Which mutations help an antibody hold the Enterococcus transcription antitermination factor?

The target is a transcription antitermination factor from Enterococcus, and the stretch used here may be one domain of it: MLEDLVIGKKYEVKTKDFQRPFVGEIKEIFEDYVLVEVEHCELIDQEKFKDKAIVKAQQYDIKGPVDEKYFFS
The starting binder is an antibody Fv, given as heavy chain (HC) then light chain (LC), each numbered straight along its own sequence: VH: QVQLVQSGAELKKPGSSVKVSCKASGYTFTKSALNWVKQAPGQGLEWIGRIVPRSGRTHYNQDFKDKATLTVDKSTNTAYMELSSLRSEDTAVYYCARDKDLNLDDWGQGTLVTVSS VL: DIQMTQSPSTLSASVGDRVTITCKASENIKNELSWYQQKPGKAPKLLIYGASSLETGVPSRFSGSGSGTDFTLTISSLQPDDFATYYCGQYDDEVYTFGQGTKVEVK

Here is the predicted structure of the unmutated complex.
Amino acid sequence: MLEDLVIGKKYEVKTKDFQRPFVGEIKEIFEDYVLVEVEHCELIDQEKFKDKAIVKAQQYDIKGPVDEKYFFS
Amino acid sequence: QVQLVQSGAELKKPGSSVKVSCKASGYTFTKSALNWVKQAPGQGLEWIGRIVPRSGRTHYNQDFKDKATLTVDKSTNTAYMELSSLRSEDTAVYYCARDKDLNLDDWGQGTLVTVSS
Amino acid sequence: DIQMTQSPSTLSASVGDRVTITCKASENIKNELSWYQQKPGKAPKLLIYGASSLETGVPSRFSGSGSGTDFTLTISSLQPDDFATYYCGQYDDEVYTFGQGTKVEVK
């Protein structure tokens, strides 16, 4: 999974700081973590996290690639 | 062992520029970001910016956007910080530091830059 | 940007004292706070990450606590090697921020 992560691609992500899974774009991949830009998150999380926020995620937080339309349609 | 070895002290005149180097060893250079930190005499730590060696992507403290330029040379595992239009308030020790899990876990020995008329 | 405020700015203590340093963040930073030690003429050294986890090689007399906005570094029994300046630091949204530092000096 982590070996297959692609900078610039979008994934379903769930970190401890979010109530719900969100759609995030991988911005950087480091040895110990990745930086993910929040592309879209559910309303319950929007009070705390602005659009385009950059958040830390671990490999186990990356749930898989997503069609953004499907995830939020 | 992680090591960050910085270039030596610099004495510069106002209006000139300086380029400080930070040579990394003991880890995979492209898998960790590098940060630069300023410490003016008798003062605290001030973050300047970070660079991602894999891509060259940078992010700067807004206070340093027009002062500092960060680059890397992946072939020599070396990061550089150039300070332009030097003024007396730029007199400081400058550190490079490696990011690990959003902590600055390894630091260079520091480079004193003195700007004097 | 998040502001980090340490207190006290200077603290006088004797060997064996329990020393407590606080750091307040202007916004909730969860547990993503680190503590650094700096001795004169030396680079800072990471002591604690994730608010409470000790970096490798750091003596167990150092401990960190707190979450959200209020954080504490404690030295349970001050040793001669512990006279130094301590900084809290944090990263949020691609910006690092440090507290102004706390100097621990000989009483």
Every structure and outcome below is computed by a structural model, so treat the effects as likely but unverified.

Round 1 changes one residue in CDR-H2, HC Arg50Lys. The arginine makes light contact with the target's Phe30 and Tyr33. Does the HC Arg50Lys variant represent an improvement in predicted binding to the target?

Prediction: No, a regression, so the starting design remains the incumbent. The model finds no reliable placement for the variant, so no new contacts can be described. Both residues are positively charged, which suggests that charge alone is not what arginine supplies here.

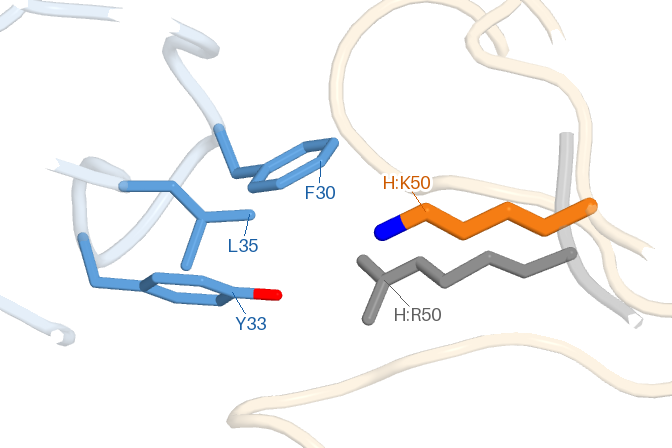
Close-up of HC Arg50Lys, with the old side chain gray, the new one orange and the target's Phe30, Tyr33 and Leu35 blue. These views use one predicted model apiece and draw its polar contacts as dashes; a bond that most other predictions lack is treated as absent in the text.

Round 2 stays in CDR-H2 with HC Val52Ile. The valine packs against the target's Glu28 and Phe30. Tell me whether HC Val52Ile leaves the binder binding the target better or worse than the incumbent, by prediction.

Prediction: Worse, and the incumbent stands. Again the modelled pose is too uncertain to read contacts from. Isoleucine is just slightly larger than valine, so a likely reason is that this spot has little room to spare.

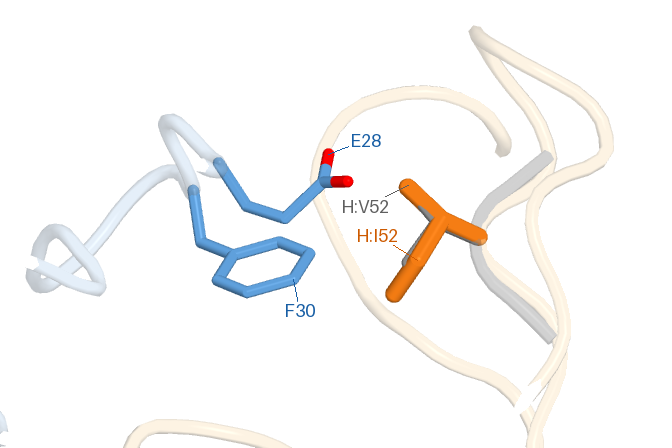
Close-up of HC Val52Ile, laid onto the earlier design's pose, with the target's Glu28 and Phe30.

Round 3 pairs HC Ser55Tyr in CDR-H2 with HC Asp99Tyr in CDR-H3. Ser55 lightly touches the target's Glu28, while Asp99 hydrogen-bonds to the target's Tyr33 and packs against it. Which direction does the predicted affinity for the target move with both mutations?

Prediction: Downward, and the pair is dropped. The model gives no trustworthy pose. Two small or modest side chains become bulky aromatics, and crowding may be the cause, but the round cannot say which one matters more.

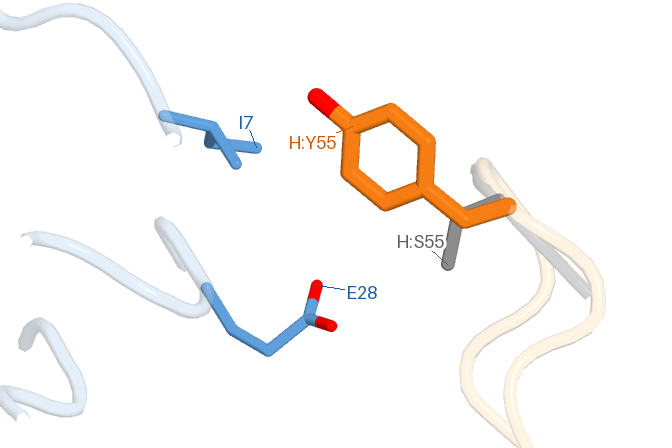
Close-up of HC Ser55Tyr, laid onto the earlier design's pose, with the target's Ile7 and Glu28.

Round 4 tries HC Leu102Gln in CDR-H3. The leucine packs against the target's Tyr33 and Lys56. When you have a moment, I would like to know how this variant compares with the incumbent in its predicted affinity for the target.

Prediction: It matches the incumbent closely, and so does not replace it. Gln102 packs against the same two target residues. Glutamine is similar in size to leucine, which may be why the polar swap costs so little.

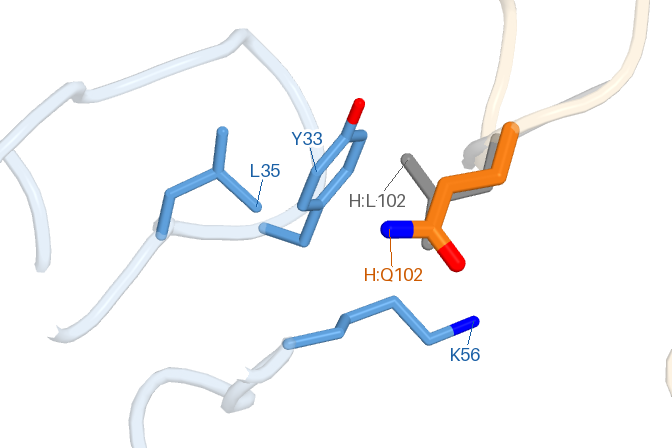
Close-up of HC Leu102Gln, with the target's Tyr33, Leu35 and Lys56.

Round 5 combines HC Val52Ala, HC Asp101Asn and LC Lys30Phe. Val52 packs against the target's Glu28 and Phe30. In CDR-H3, Asp101 forms a salt bridge with the target's Lys56. In CDR-L1, Lys30 packs against the target's Asp17 and forms a salt bridge with it. Does the triple variant represent an improvement in predicted binding?

Prediction: Yes, an improvement, and it becomes the incumbent. Ala52 keeps both of valine's contacts, Asn101 hydrogen-bonds to the target's Gln58, and Phe30 packs against the target's Lys16 and Asp17. LC Glu32 gains a salt bridge with Lys16 and HC Ser55 a hydrogen bond to Glu28, while LC Asp93 loses its bond to the backbone of Ile54. These gains may outweigh the lost salt bridges, but the credit cannot be divided among the three mutations.

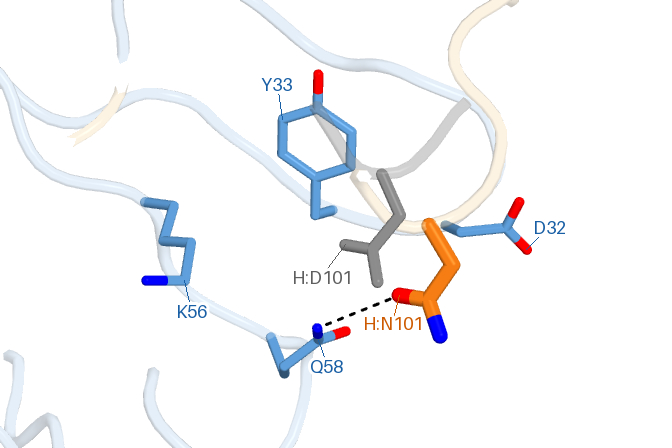
Close-up of HC Asp101Asn, with the target's Asp32, Tyr33, Lys56 and Gln58.

Round 6 moves to CDR-H1 with HC Ala33Arg. The alanine packs against the target's Phe30. Tell me whether this mutation leaves the binder better or worse than the incumbent in predicted binding.

Prediction: Far worse, and the incumbent holds. The model cannot place the variant with confidence. A long, charged side chain is probably a poor substitute for a tiny one that sits against an apolar ring.

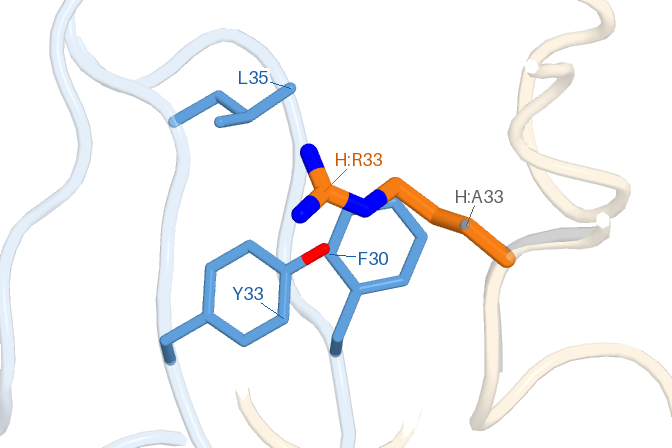
Close-up of HC Ala33Arg, laid onto the earlier design's pose, with the target's Phe30, Tyr33 and Leu35.

Round 7 tests LC Asn31Glu in CDR-L1. The asparagine only grazes the target's Lys16. Which direction does the predicted affinity move?

Prediction: Nowhere; it stays put, and the incumbent is unchanged. Glu31 does form a salt bridge with Lys16. Since LC Glu32 already pairs with that lysine, the second negative charge may be largely redundant.

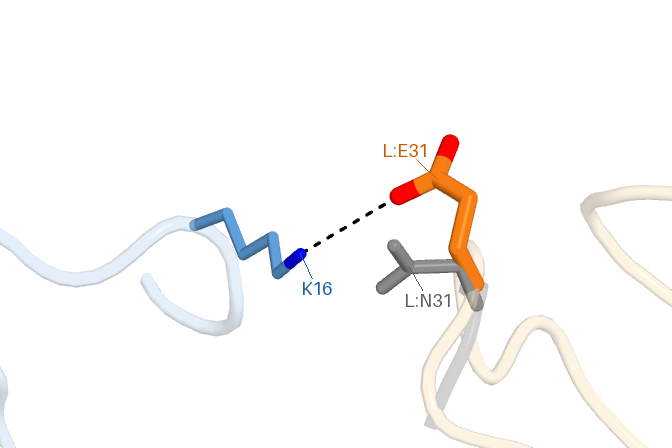
Close-up of LC Asn31Glu, with the target's Lys16.

Round 8 returns to CDR-H3 with HC Asp99Val. The aspartate hydrogen-bonds to the target's Tyr33 and packs against it. How does this variant compare with the incumbent in predicted affinity?

Prediction: It comes out about level, so the incumbent stays. Val99 keeps the packing on Tyr33 but not the hydrogen bond, and HC Asn101 loses its bond to Gln58. Elsewhere, HC Arg98 gains a salt bridge with the target's Glu31, HC Arg54 bonds to the backbone of Lys27, and the backbone of LC Asp93 bonds to Lys56. Gains and losses may simply offset each other.

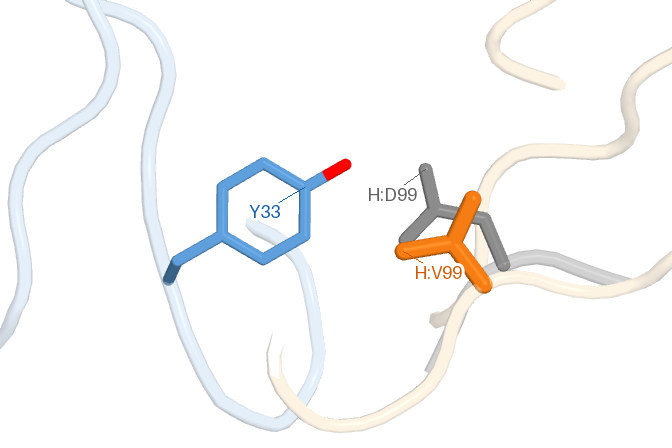
Close-up of HC Asp99Val, with the target's Tyr33.

Round 9 makes a small change in CDR-L3, LC Asp93Asn. In the incumbent, this aspartate has no steady contact with the target. Does the variant represent an improvement in predicted binding?

Prediction: Yes, an improvement, and it takes over as the incumbent. Asn93 makes light contact with the target's Ile54 and Val55. The mutation removes a negative charge, but contacts this slight do not really explain the gain.

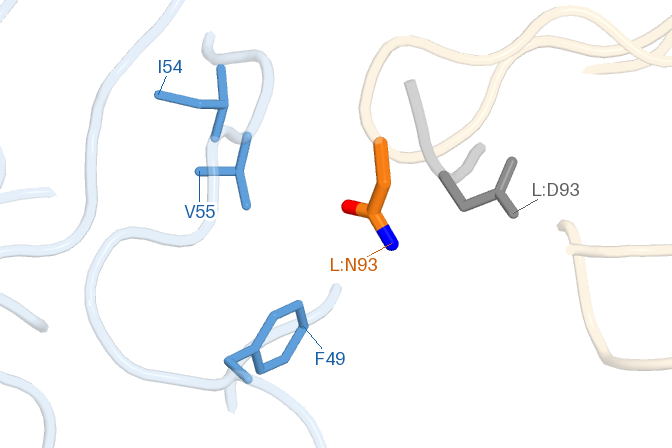
Close-up of LC Asp93Asn, with the target's Phe49, Ile54 and Val55.

Round 10 tries the neighboring residue, LC Asp92Leu. This aspartate also lacks a steady target contact. Tell me whether the mutation leaves the predicted binding better or worse than the incumbent's.

Prediction: Worse, so the mutation is not kept. Leu92 brushes the target's Asp17, and HC Asp99 no longer packs against Tyr33. An apolar side chain beside a charged one is a poor match, which may contribute.

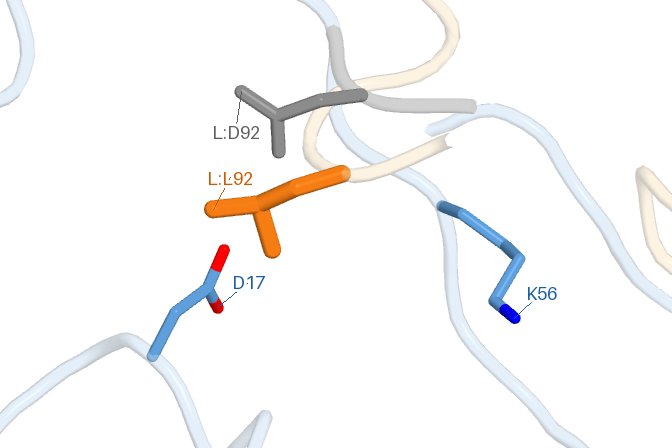
Close-up of LC Asp92Leu, with the target's Asp17 and Lys56.

Round 11 combines HC Asp99Val with LC Phe30Glu. Asp99 hydrogen-bonds to the target's Tyr33 and packs against it; Phe30 packs against the target's Lys16. Which direction does the predicted affinity move?

Prediction: Sharply downward, and the incumbent remains. Val99 still packs on Tyr33 and Glu30 still packs on Lys16. HC Arg98 gains a salt bridge with Glu31, and the backbone of HC Asn101 bonds to Asp32, but Asn101 loses its packing there and its bond to Gln58. Asp99Val alone is about neutral in round 8, so suspicion falls on Glu30, whose negative charge may sit badly near the target's Asp17. The background differs, so this is not proof.

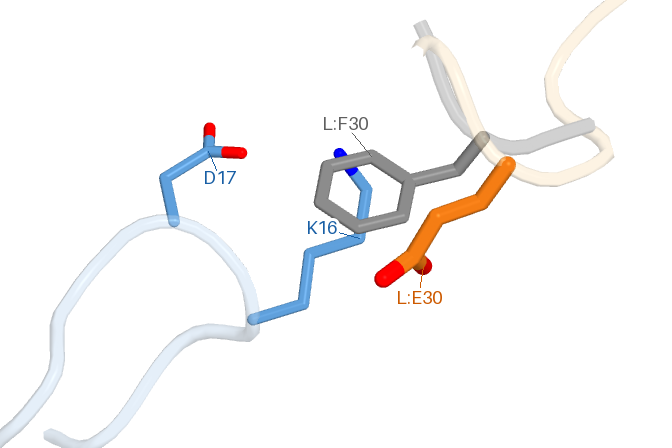
Close-up of LC Phe30Glu, with the target's Lys16 and Asp17.

Round 12 pairs HC Arg57Tyr in CDR-H2 with HC Asn101Gly in CDR-H3. Arg57 packs against the target's Glu28. Asn101 packs against the target's Asp32 and hydrogen-bonds to Gln58. How does the double variant compare with the incumbent in predicted affinity?

Prediction: It falls short, and the incumbent is retained. Tyr57 packs against the target's Leu35 and Ile54 instead, HC Arg54 gains a salt bridge with Glu28, and the backbone of Gly101 bonds to Asp32. Glycine has no side chain with which to hold Gln58, a plausible part of the loss, though the two mutations are not separated.

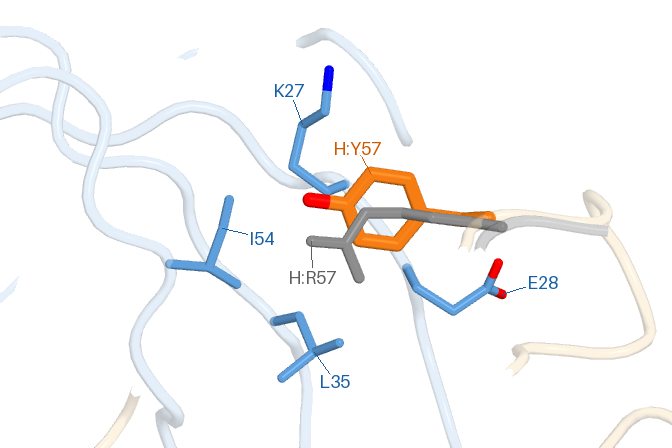
Close-up of HC Arg57Tyr, with the target's Lys27, Glu28, Leu35 and Ile54.

Round 13 pairs HC Arg57Thr with LC Tyr91Trp in CDR-L3. Arg57 packs against the target's Glu28, and Tyr91 packs against the target's Lys56. Does this variant represent an improvement in predicted binding?

Prediction: Yes, an improvement, and it is the new incumbent. Thr57 hydrogen-bonds to Glu28, while Trp91 packs against the target's Leu35, Ile54 and Val55. HC Asn101 now bonds to Lys56, LC Glu27 forms a salt bridge with Lys48, and the backbone of LC Asn28 bonds to Lys48. Asn101's packing on Asp32 and Phe30's on Lys16 are lost. Tryptophan's large apolar surface suits those aliphatic residues, but the pair shares the credit.

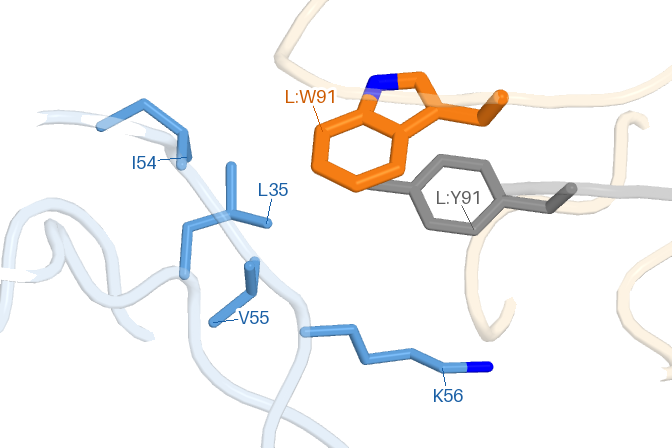
Close-up of LC Tyr91Trp, with the target's Leu35, Ile54, Val55 and Lys56.

Round 14 joins HC Ala33Ile, HC Arg50Met and LC Asn31Glu. Ala33 packs against the target's Phe30, Arg50 hydrogen-bonds to Tyr33, and Asn31 hydrogen-bonds to Lys16. Tell me whether the trio leaves the predicted binding better or worse than the incumbent's.

Prediction: Far worse, and the incumbent stays. The modelled pose shifts. Ile33 packs on Phe30 and Leu35, Met50 merely grazes Leu35, and Glu31 has no steady contact. LC Phe30 regains Lys16 and LC Asn93 bonds to Asp17, but HC Lys31 loses its contacts with Glu31 and HC Ala52 its packing on Phe30. Methionine cannot replace arginine's hydrogen bond, one likely cost among several.

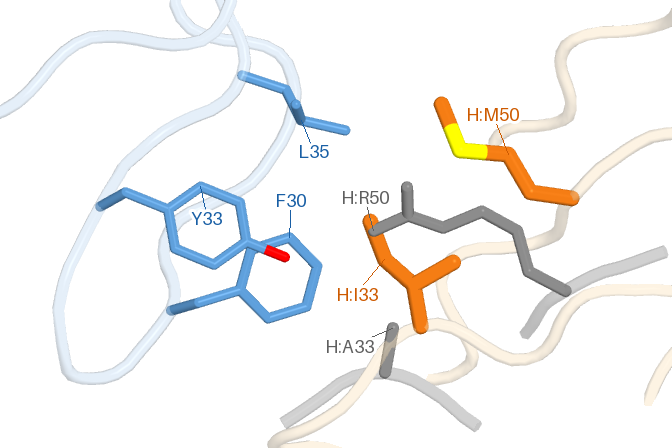
Close-up of HC Ala33Ile and HC Arg50Met, with the target's Phe30, Tyr33 and Leu35.

Round 15 brings together HC Lys31Tyr, HC Ser32Trp and HC Arg54Val. Lys31 packs against the target's Glu31, and their backbones hydrogen-bond. Ser32 lightly touches Phe30, and Arg54 lightly touches Ile29. Which direction does the predicted affinity move?

Prediction: Steeply downward, leaving the incumbent in place. No dependable pose emerges. Two bulky aromatics side by side in CDR-H1 may crowd the surface, though the three mutations cannot be told apart.

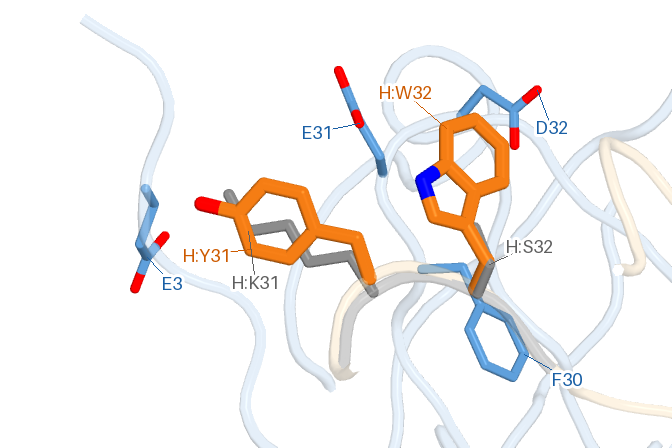
Close-up of HC Lys31Tyr and HC Ser32Trp, with the target's Glu3, Phe30, Glu31 and Asp32.

Round 16 restores three starting residues: HC Asn101Asp, LC Phe30Lys and LC Trp91Tyr. Asn101 packs on the target's Lys56 and hydrogen-bonds to Lys56 and Gln58. Phe30 packs on Asp17, Lys48 and Phe49; Trp91 packs on Leu35, Ile54 and Val55. How does this variant compare with the incumbent in predicted affinity?

Prediction: It falls far short, and the incumbent holds. Asp101 forms a salt bridge with Lys56 and still bonds to Gln58, and Lys30 forms one with Asp17, but Tyr91 has no steady contact. LC Glu27 and Asn28 lose Lys48, and LC Asn31 loses Lys16. The two new salt bridges apparently do not repay the lost packing.

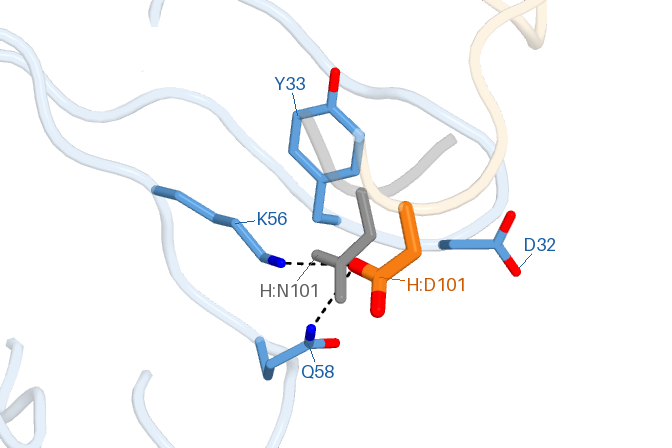
Close-up of HC Asn101Asp, with the target's Asp32, Tyr33, Lys56 and Gln58.

Round 17 pairs HC Arg54Lys with HC Leu102Glu. Arg54 lightly touches the target's Ile29, and Leu102 packs on Tyr33 and Lys56. Does the variant represent an improvement in predicted binding?

Prediction: No, a large regression, so the pair is discarded. Lys54 has no steady contact. Glu102 keeps leucine's packing and adds a salt bridge with Lys56. HC Asn101 turns from Lys56 to Asp32, LC Asn28 loses Lys48, and LC Phe30 trades Lys48 for Lys16. The contacts only partly explain so large a drop; the loosened light-chain grip on Lys48 may contribute.

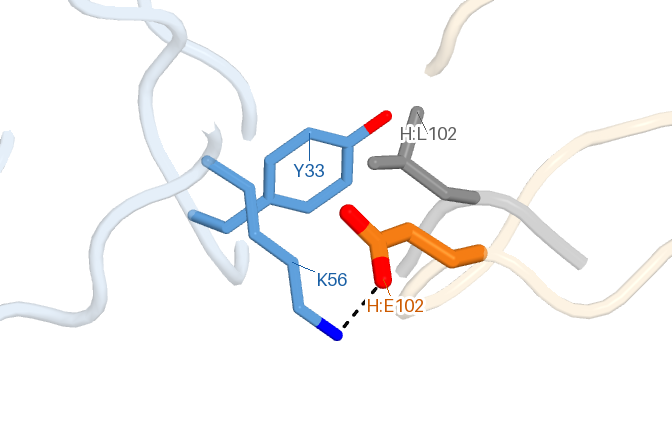
Close-up of HC Leu102Glu, with the target's Tyr33 and Lys56.

Round 18 pairs LC Glu27Arg in CDR-L1 with LC Asn93Ile in CDR-L3. Glu27 forms a salt bridge with the target's Lys48. Asn93 packs on Ala53 and hydrogen-bonds to the backbone of Ile54. Tell me whether the pair leaves the predicted binding better or worse than the incumbent's.

Prediction: Far worse, and the incumbent is unchanged. Arg27 has no steady contact, and Ile93 only grazes Ile54. LC Asn28 and Phe30 lose Lys48, Phe30 also loses Phe49, and HC Asn101 packs on Asp32. Arginine probably repels Lys48, and isoleucine's side chain cannot hydrogen-bond; the round does not weigh one against the other.

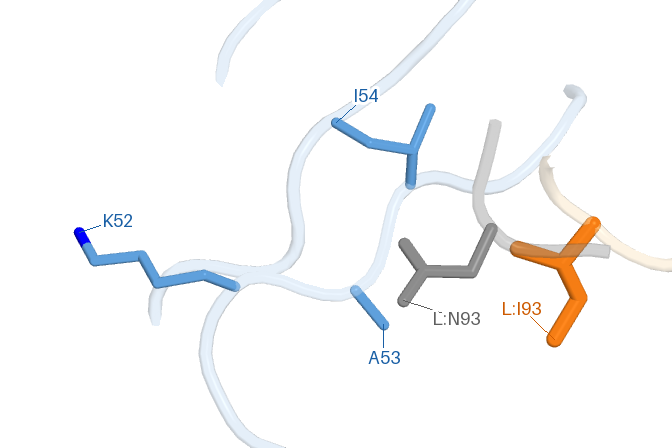
Close-up of LC Asn93Ile, with the target's Lys52, Ala53 and Ile54.

The best design overall is the round 13 variant, predicted to bind far better than the start: VH: QVQLVQSGAELKKPGSSVKVSCKASGYTFTKSALNWVKQAPGQGLEWIGRIAPRSGTTHYNQDFKDKATLTVDKSTNTAYMELSSLRSEDTAVYYCARDKNLNLDDWGQGTLVTVSS VL: DIQMTQSPSTLSASVGDRVTITCKASENIFNELSWYQQKPGKAPKLLIYGASSLETGVPSRFSGSGSGTDFTLTISSLQPDDFATYYCGQWDNEVYTFGQGTKVEVK

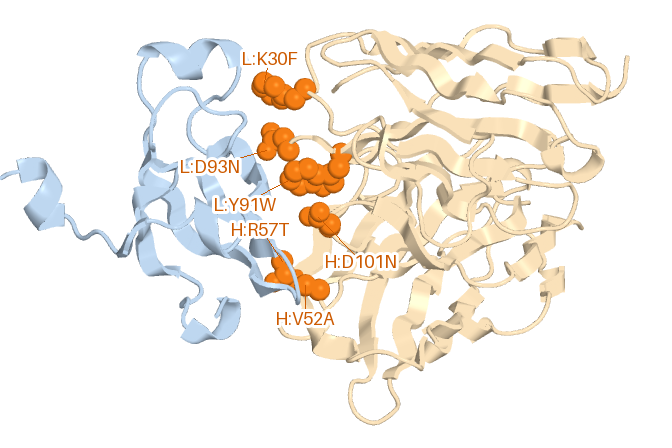
The whole final complex, target pale blue and binder pale orange, with the side chains that differ from the start as orange spheres.

What does this target want from a binder? Around its Phe30, the predictions favor small residues at HC 33 and 52: arginine at 33 and isoleucine at 52 each lose alone, while alanine at 52 arrives in a winning trio. HC Arg50 looks worth keeping, since even lysine loses.

In CDR-H3, HC 99 and 102 are more forgiving: valine and glutamine, respectively, are about neutral alone. Tyrosine at 99 and glutamate at 102 appear only in losing pairs. HC Asn101 is favored for its polar reach to Lys56 and Gln58, though its alternatives are never tested alone.

On the light chain, an aromatic at 30 and a tryptophan at 91 accompany the gains, and charged residues at 30 appear only in losing combinations. Asparagine at 93 is the clearest single improvement, and leucine at 92 a clear single loss. A negative residue at 27 suits Lys48.

The broader lesson is caution about adding charge: new salt bridges with Lys16, Lys56 or Asp17 often bring no predicted gain. The predictions favor small residues by Phe30, broad apolar packing on Leu35, Ile54 and Val55, and polar side chains that reach the target's charged rim.